A nanobody against a HicA family toxin

The surface we are looking at belongs to a type II toxin-antitoxin system HicA family toxin from Piscirickettsia salmonis. Our nanobody covers strands bearing basic and polar side chains, an adjoining loop, and a largely hydrophobic patch on a helix.

The target sequence: MWFLLLSDKLDYNINIVTELMPISGKSVIRQLEKYGWKHTRTSGSHHIMKKQGLPPISVPVHANRDLGRGILKKIEKATGVTFE

The starting nanobody: QVQLVESGGGLVQAGGSLRLSCTASGRIDSNYAMAWFRQAPGKEREFLATVDLADGETYYMDSVKGRFTISRDKGKNTVYLQMDSLKPEDTAVYYCTASDLRTTFDYYWGQGTQVTVSS

Backbone model:
Amino acid sequence: MWFLLLSDKLDYNINIVTELMPISGKSVIRQLEKYGWKHTRTSGSHHIMKKQGLPPISVPVHANRDLGRGILKKIEKATGVTFE
Amino acid sequence: QVQLVESGGGLVQAGGSLRLSCTASGRIDSNYAMAWFRQAPGKEREFLATVDLADGETYYMDSVKGRFTISRDKGKNTVYLQMDSLKPEDTAVYYCTASDLRTTFDYYWGQGTQVTVSS
């Protein structure tokens, strides 16, 4: 797991919040775009997101279904973004 | 299964250059991104550069942009890291990675190659 430069900018208060909200892959992509990530292409059901200075990440999208909690947590750690 | 072999590390004087190579064995195709990371003693592993094998786009950590260049041999499963204007703070173990972008967080890692920059 990569430690992001943004880890020092993650509020430790976010780490106190005990549970992740259910959220779809589409919503994750929209929120990542607000934080400077760009959707660049799709490979199968995975949408490839890229941001300068960070490795690419893929977000699975299955209609409006919520992401699994494990996948969502990994995306949060990789990007430093806390979703809705 | 993917195995990654880095080479090209060594000792170099400050201001010098090195070119690291990473050759992948196994099934690497355009669905992959390849990247370089490094880890200095007592520090966390940090991202340096990546290339998306589908579109050739490259991304860099800001502190190495302009000094380091990631490239690939399109006909081979090989990526390179050209490191110019090396500084003592670039001393670290350098790792090659490959990630299948059809999945979230399936990463393959090389064993690493030492780069030491003397002042």

Every structure and outcome here comes from structure prediction, with no binding measured. Numbering runs sequentially along each chain rather than by an antibody scheme. Substitutions are always in the nanobody, and the partners they contact are the target's. Each mutant is built on the best design so far, the parent.

1. We begin with alanine 33 to valine, threonine 50 to tyrosine, aspartate 52 to glutamine and aspartate 55 to isoleucine. Next to the parent, this mutant is predicted to bind far worse, with no reliable pose. Both parental aspartates form salt bridges to target Lys50, and Asp52 also to Arg41, so lost charge is a plausible cause.

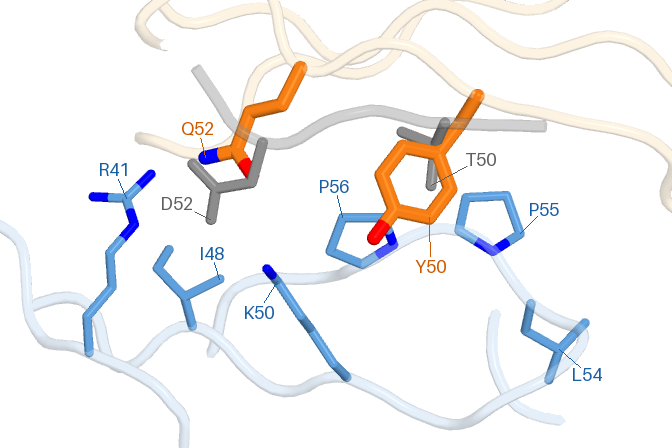
Aspartate 52 to glutamine and threonine 50 to tyrosine near target Arg41, Lys50 and Pro56, with old side chains gray, new ones orange and target residues blue. The close-ups each come from a single predicted structure, whose polar contacts are dashed; the discussion ignores those that don't recur across predictions.

2. Now take aspartate 55 to serine alone. Relative to the parent, it is expected to bind far worse, and it cannot be placed confidently. Serine is polar but neutral, which suggests that target Lys50 needs a charged partner here.

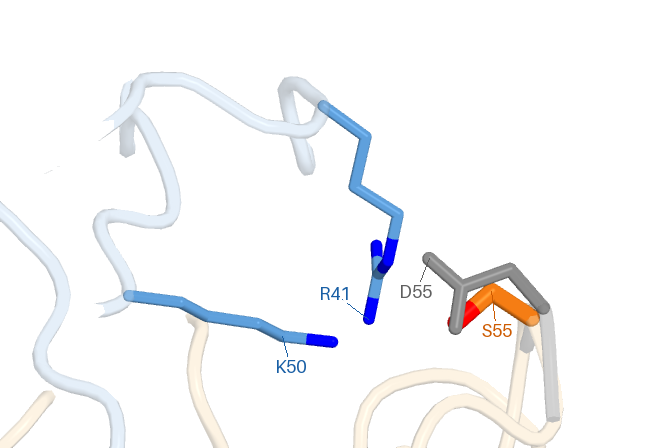
Aspartate 55 to serine beside target Arg41 and Lys50.

3. For threonine 50 to arginine, tyrosine 59 to aspartate, leucine 101 to isoleucine and tyrosine 107 to arginine, predicted affinity declines sharply. No dependable pose remains. In the parent, Thr50 rests on target Pro56 and Tyr59 on Lys50 through Gln52; arginine may suit that basic neighborhood poorly.

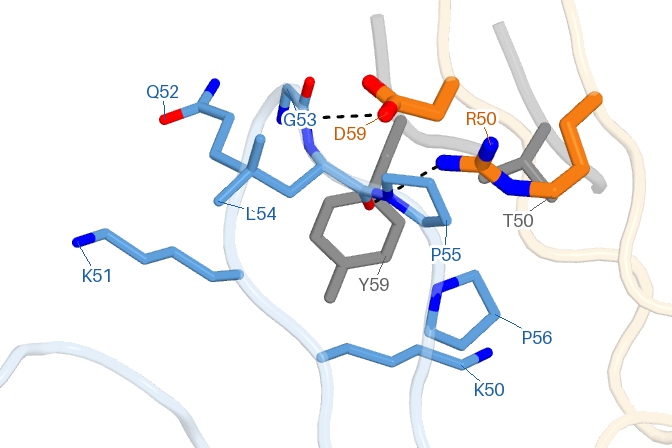
Tyrosine 59 to aspartate and threonine 50 to arginine along target Lys50 through Pro56.

4. Next come serine 30 to threonine, aspartate 52 to valine, arginine 102 to tyrosine and phenylalanine 105 to tyrosine. The mutant is modelled as binding far worse than the parent, its placement uncertain. Valine cannot keep Asp52's salt bridges, though the other substitutions may share the blame.

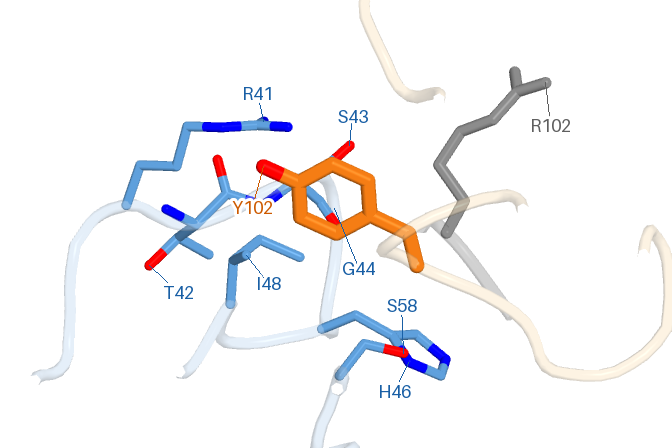
Arginine 102 to tyrosine, laid onto the parent's pose, near target Ser43 and His46.

5. Arginine 102 to glutamine is expected to bind better than the parent. Glutamine keeps the backbone hydrogen bond to target His46 and adds a hydrogen bond to Ser43, which may explain the gain. Elsewhere, binder Asp55 picks up Arg41, and binder Leu101 meets Pro56. This becomes the parent.

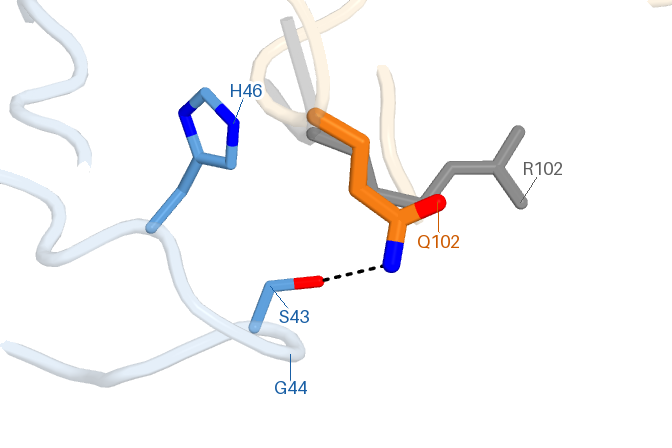
Arginine 102 to glutamine beside target Ser43, Gly44 and His46.

6. With glycine 56 to aspartate, glutamate 57 to aspartate, glutamine 102 to arginine and threonine 103 to valine, computed affinity declines. Position 57 still pairs with target Lys50, but 102 loses Ser43 and 103 loses its backbone hydrogen bond to Ser58, perhaps loosening the binder's CDR3 loop.

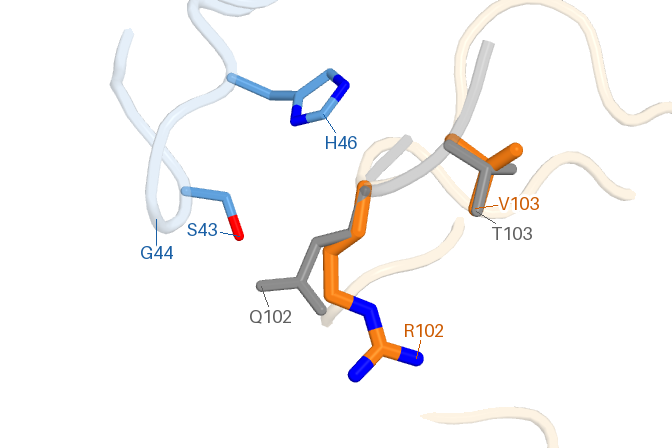
Glutamine 102 to arginine and threonine 103 to valine near target Ser43 and His46.

7. Take glutamate 57 to glutamine, tyrosine 59 to leucine, leucine 101 to tryptophan and threonine 104 to tyrosine. Next to the parent, predicted binding is far worse, without a credible pose. Leu101 normally fits against target Ile48 and Pro56, and Thr104 against Ile71. Large rings may crowd these sites, and Lys50 also loses an acidic partner.

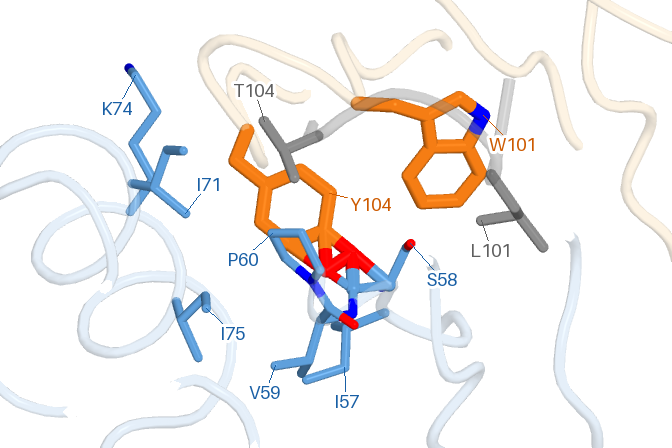
Threonine 104 to tyrosine and leucine 101 to tryptophan near target Ser58 and Ile71.

8. Threonine 50 to tyrosine, aspartate 52 to tryptophan, glutamate 57 to lysine and phenylalanine 105 to isoleucine are together expected to bind far worse. The complex is unresolved, plausibly because two acids facing target Lys50 disappear and a like charge arrives.

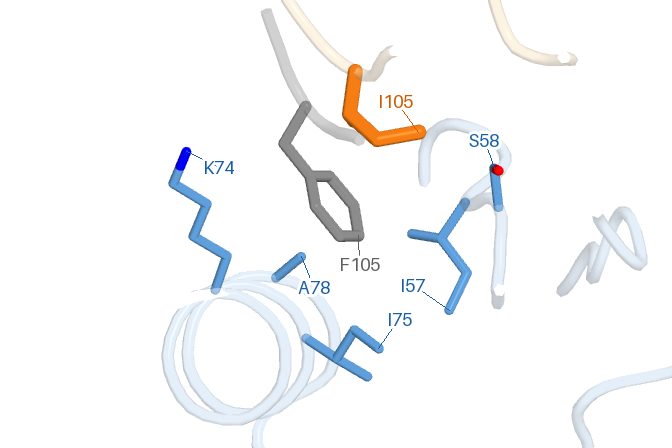
Phenylalanine 105 to isoleucine, laid onto the parent's pose, near target Ile57, Lys74 and Ile75.

9. For tyrosine 59 to tryptophan, predicted affinity declines. The larger ring keeps target Lys50 and Gln52 but gives up Lys51, while binder Asp55 loses its bridge to Arg41. Extra bulk may disturb the neighboring charge pairs.

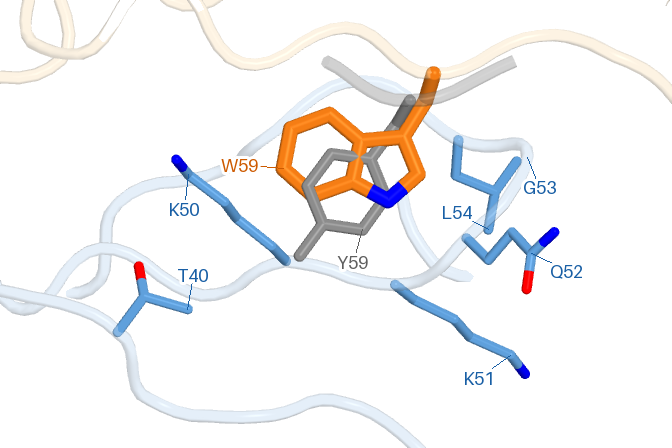
Tyrosine 59 to tryptophan beside target Lys50, Lys51 and Gln52.

10. Now combine tyrosine 59 to alanine, glutamine 102 to arginine, threonine 103 to valine and phenylalanine 105 to leucine. Next to the parent, this mutant is predicted to bind better. Leu105 covers the same target patch of Ile57, Lys74, Ile75 and Ala78, and Val103 this time keeps the backbone bond to Ser58. Yet Ala59 only grazes the loop and Arg102 loses Ser43, so contacts do not explain the gain. All four carry forward.

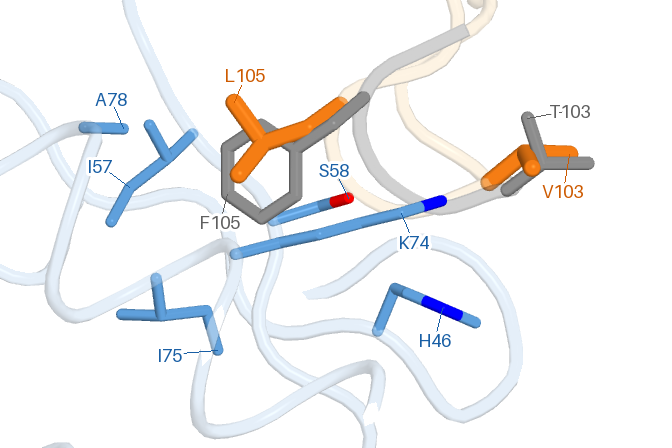
Phenylalanine 105 to leucine and threonine 103 to valine near target Ile57, Ser58 and Ile75.

11. Relative to this parent, threonine 50 to valine with valine 103 to aspartate is expected to bind worse. Val50 still touches target Pro56, whereas Asp103 loses the backbone bond to Ser58. That seems the likelier cost, although binder Thr104 gains a bond to that serine.

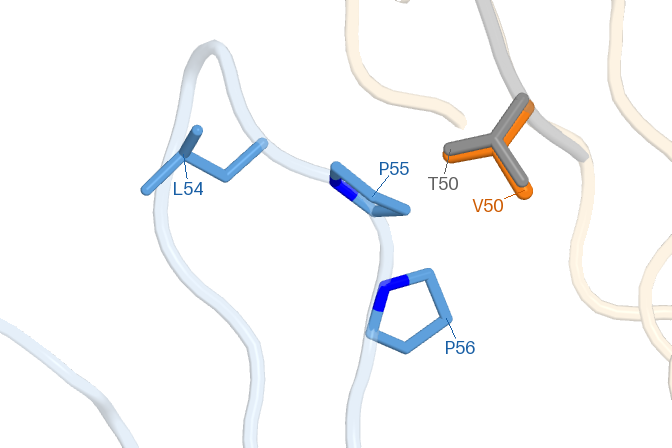
Threonine 50 to valine beside target Leu54, Pro55 and Pro56.

12. For aspartate 55 to glutamate, modelled affinity declines. The charge is unchanged, yet the bridges to target Arg41 and Lys50 both vanish. One extra methylene apparently misplaces the carboxylate.

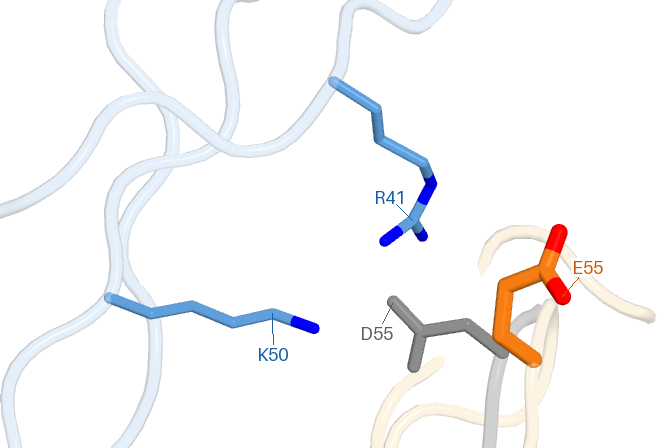
Aspartate 55 to glutamate beside target Arg41 and Lys50.

13. Consider aspartate 55 to tyrosine, glutamate 57 to aspartate, leucine 101 to isoleucine and leucine 105 to serine. The mutant is predicted to bind far worse than the parent and finds no convincing pose. Removing both Asp55's charge and Leu105's hydrophobic cover for the target helix probably weakens two anchors at once.

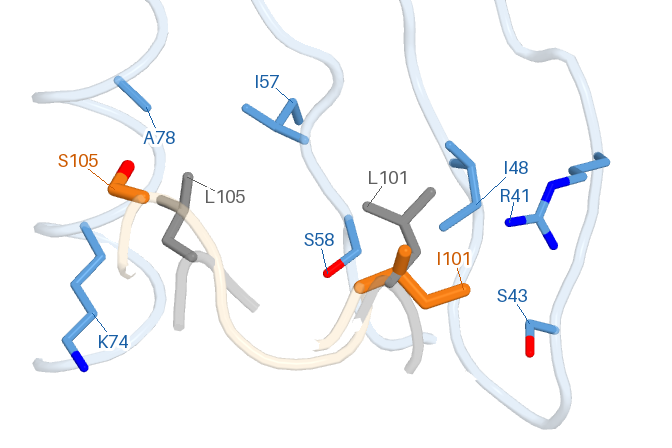
Leucine 101 to isoleucine and leucine 105 to serine near target Ile48, Ile57 and Lys74.

14. Alanine 54 to isoleucine with serine 99 to glutamine is expected to bind better than the parent. Isoleucine lies against target Arg41, which alanine scarcely reaches, and glutamine adds a hydrogen bond to the Pro56 backbone. Either may outweigh binder Asn31's lost bond to Ser43. Both carry forward.

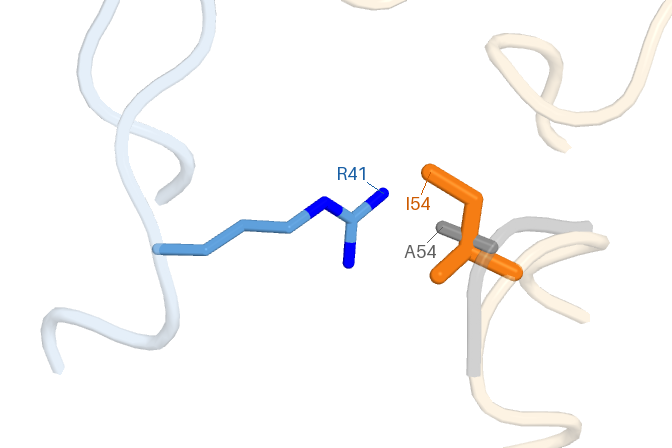
Alanine 54 to isoleucine beside target Arg41.

15. For asparagine 31 to aspartate, alanine 59 to tyrosine, glutamine 99 to serine and valine 103 to threonine, predicted affinity declines. Binder Asp31 and Asp106 gain salt bridges to target Arg41 and Lys74 respectively, but positions 99 and 101 both let go of Pro56, which may matter more.

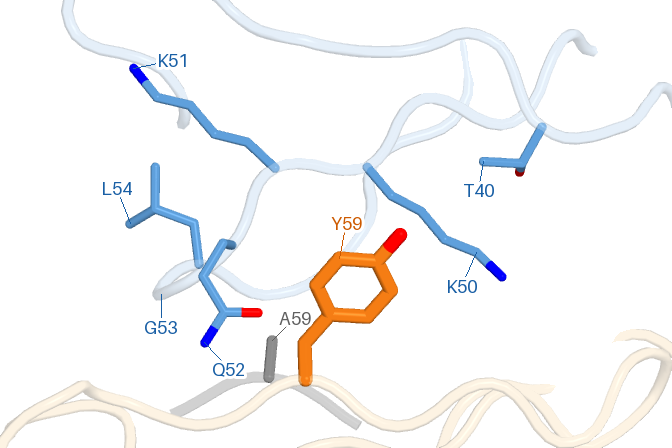
Alanine 59 to tyrosine beside target Lys50, Lys51 and Gln52.

16. Here we have threonine 50 to methionine, threonine 58 to leucine, arginine 102 to threonine and valine 103 to leucine. Next to the parent, computed binding is worse. Methionine adds contact with target Lys50, but Leu103 loses the backbone bond to Ser58 and binder Ala33 leaves Pro56; either loss could contribute.

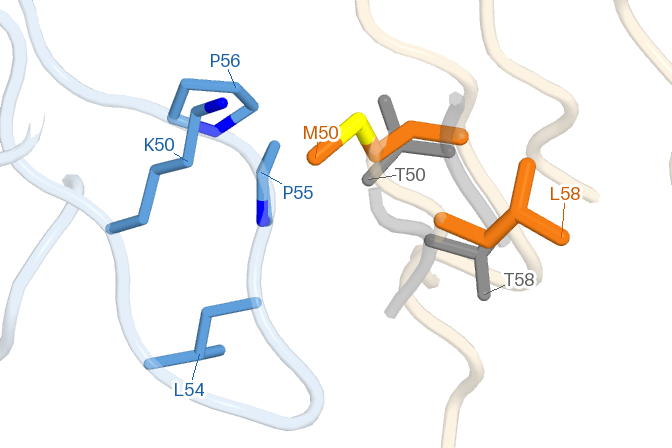
Threonine 50 to methionine and threonine 58 to leucine near target Lys50 and Pro56.

17. Relative to the parent, glutamate 57 to aspartate is expected to bind about the same. The shorter acid still bridges to target Lys50, so length seems less critical here than at 55. The parent stays.

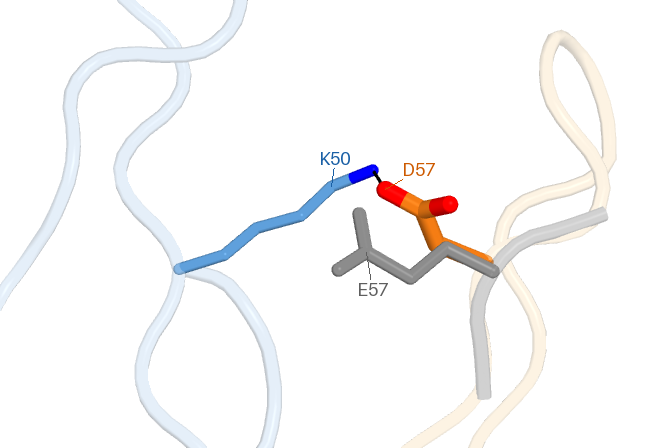
Glutamate 57 to aspartate beside target Lys50.

18. With aspartate 52 to glutamate, isoleucine 54 to tyrosine, valine 103 to histidine and leucine 105 to glutamine, modelled affinity declines. Glu52 keeps its salt bridges, but binder Asp55 loses both of its own, and polar Gln105 no longer meets target Ile75. Both losses are plausible costs.

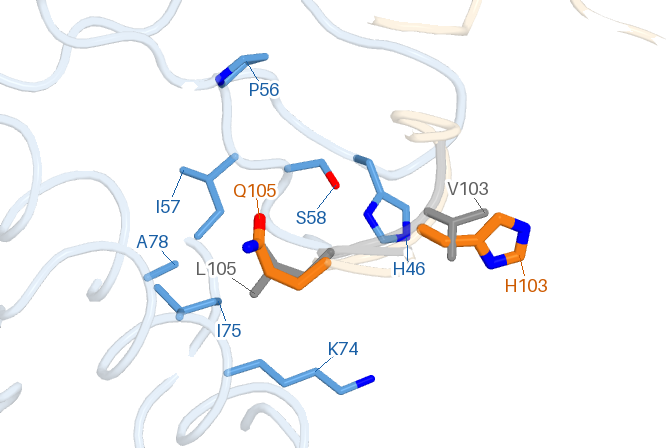
Leucine 105 to glutamine and valine 103 to histidine near target Ser58, Lys74 and Ile75.

19. Asparagine 31 to histidine with glutamate 57 to aspartate is predicted to bind about as well as the parent. Position 31 only brushes target Ser43 either way, and 57 keeps its bridge to Lys50. Neither substitution is retained.

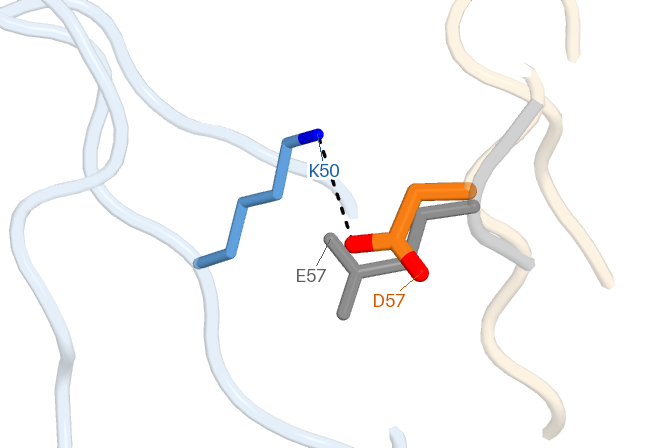
Glutamate 57 to aspartate near target Lys50.

The best design is therefore mutant 14, carrying Ile54, Ala59, Gln99, Val103 and Leu105, with position 102 back at arginine. It is predicted to bind far better than the start, with moderate confidence in the interface.

Its sequence: QVQLVESGGGLVQAGGSLRLSCTASGRIDSNYAMAWFRQAPGKEREFLATVDLIDGETAYMDSVKGRFTISRDKGKNTVYLQMDSLKPEDTAVYYCTAQDLRVTLDYYWGQGTQVTVSS

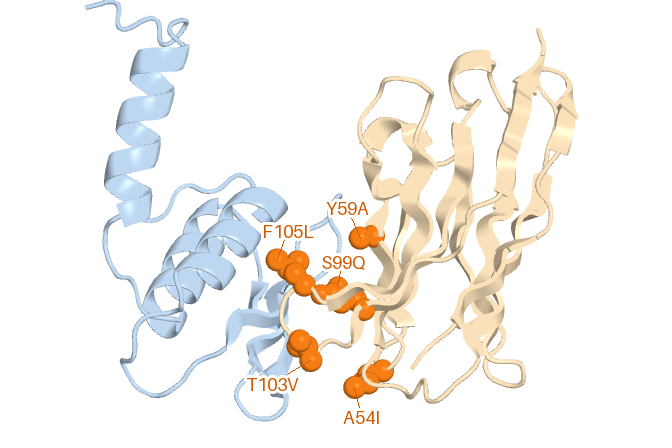
The final complex, target pale blue and nanobody pale orange, with side chains that differ from the start as orange spheres.

So what does this target want? The predictions favor an acidic CDR2 facing target Arg41 and Lys50: aspartate specifically at 55, an acid at 52, and either acid at 57. They favor Ile54 against target Arg41 and Gln99 reaching the backbone of target Pro56, though these are supported only as a pair. Binder Ala33, Phe47 and Thr50 complete the packing on that loop.

In CDR3, they favor backbone hydrogen bonds to target His46 and Ser58, with Leu101 on target Ile48 and Pro56, and Thr104 and a hydrophobic residue at 105 against the helix. They argue against removing the CDR2 acids, lengthening Asp55 or placing tryptophan at 59. More tentatively, since the evidence comes from combined substitutions, they discourage bulky residues at 50, polar ones at 105, and changes that cost position 103 its backbone bond to target Ser58.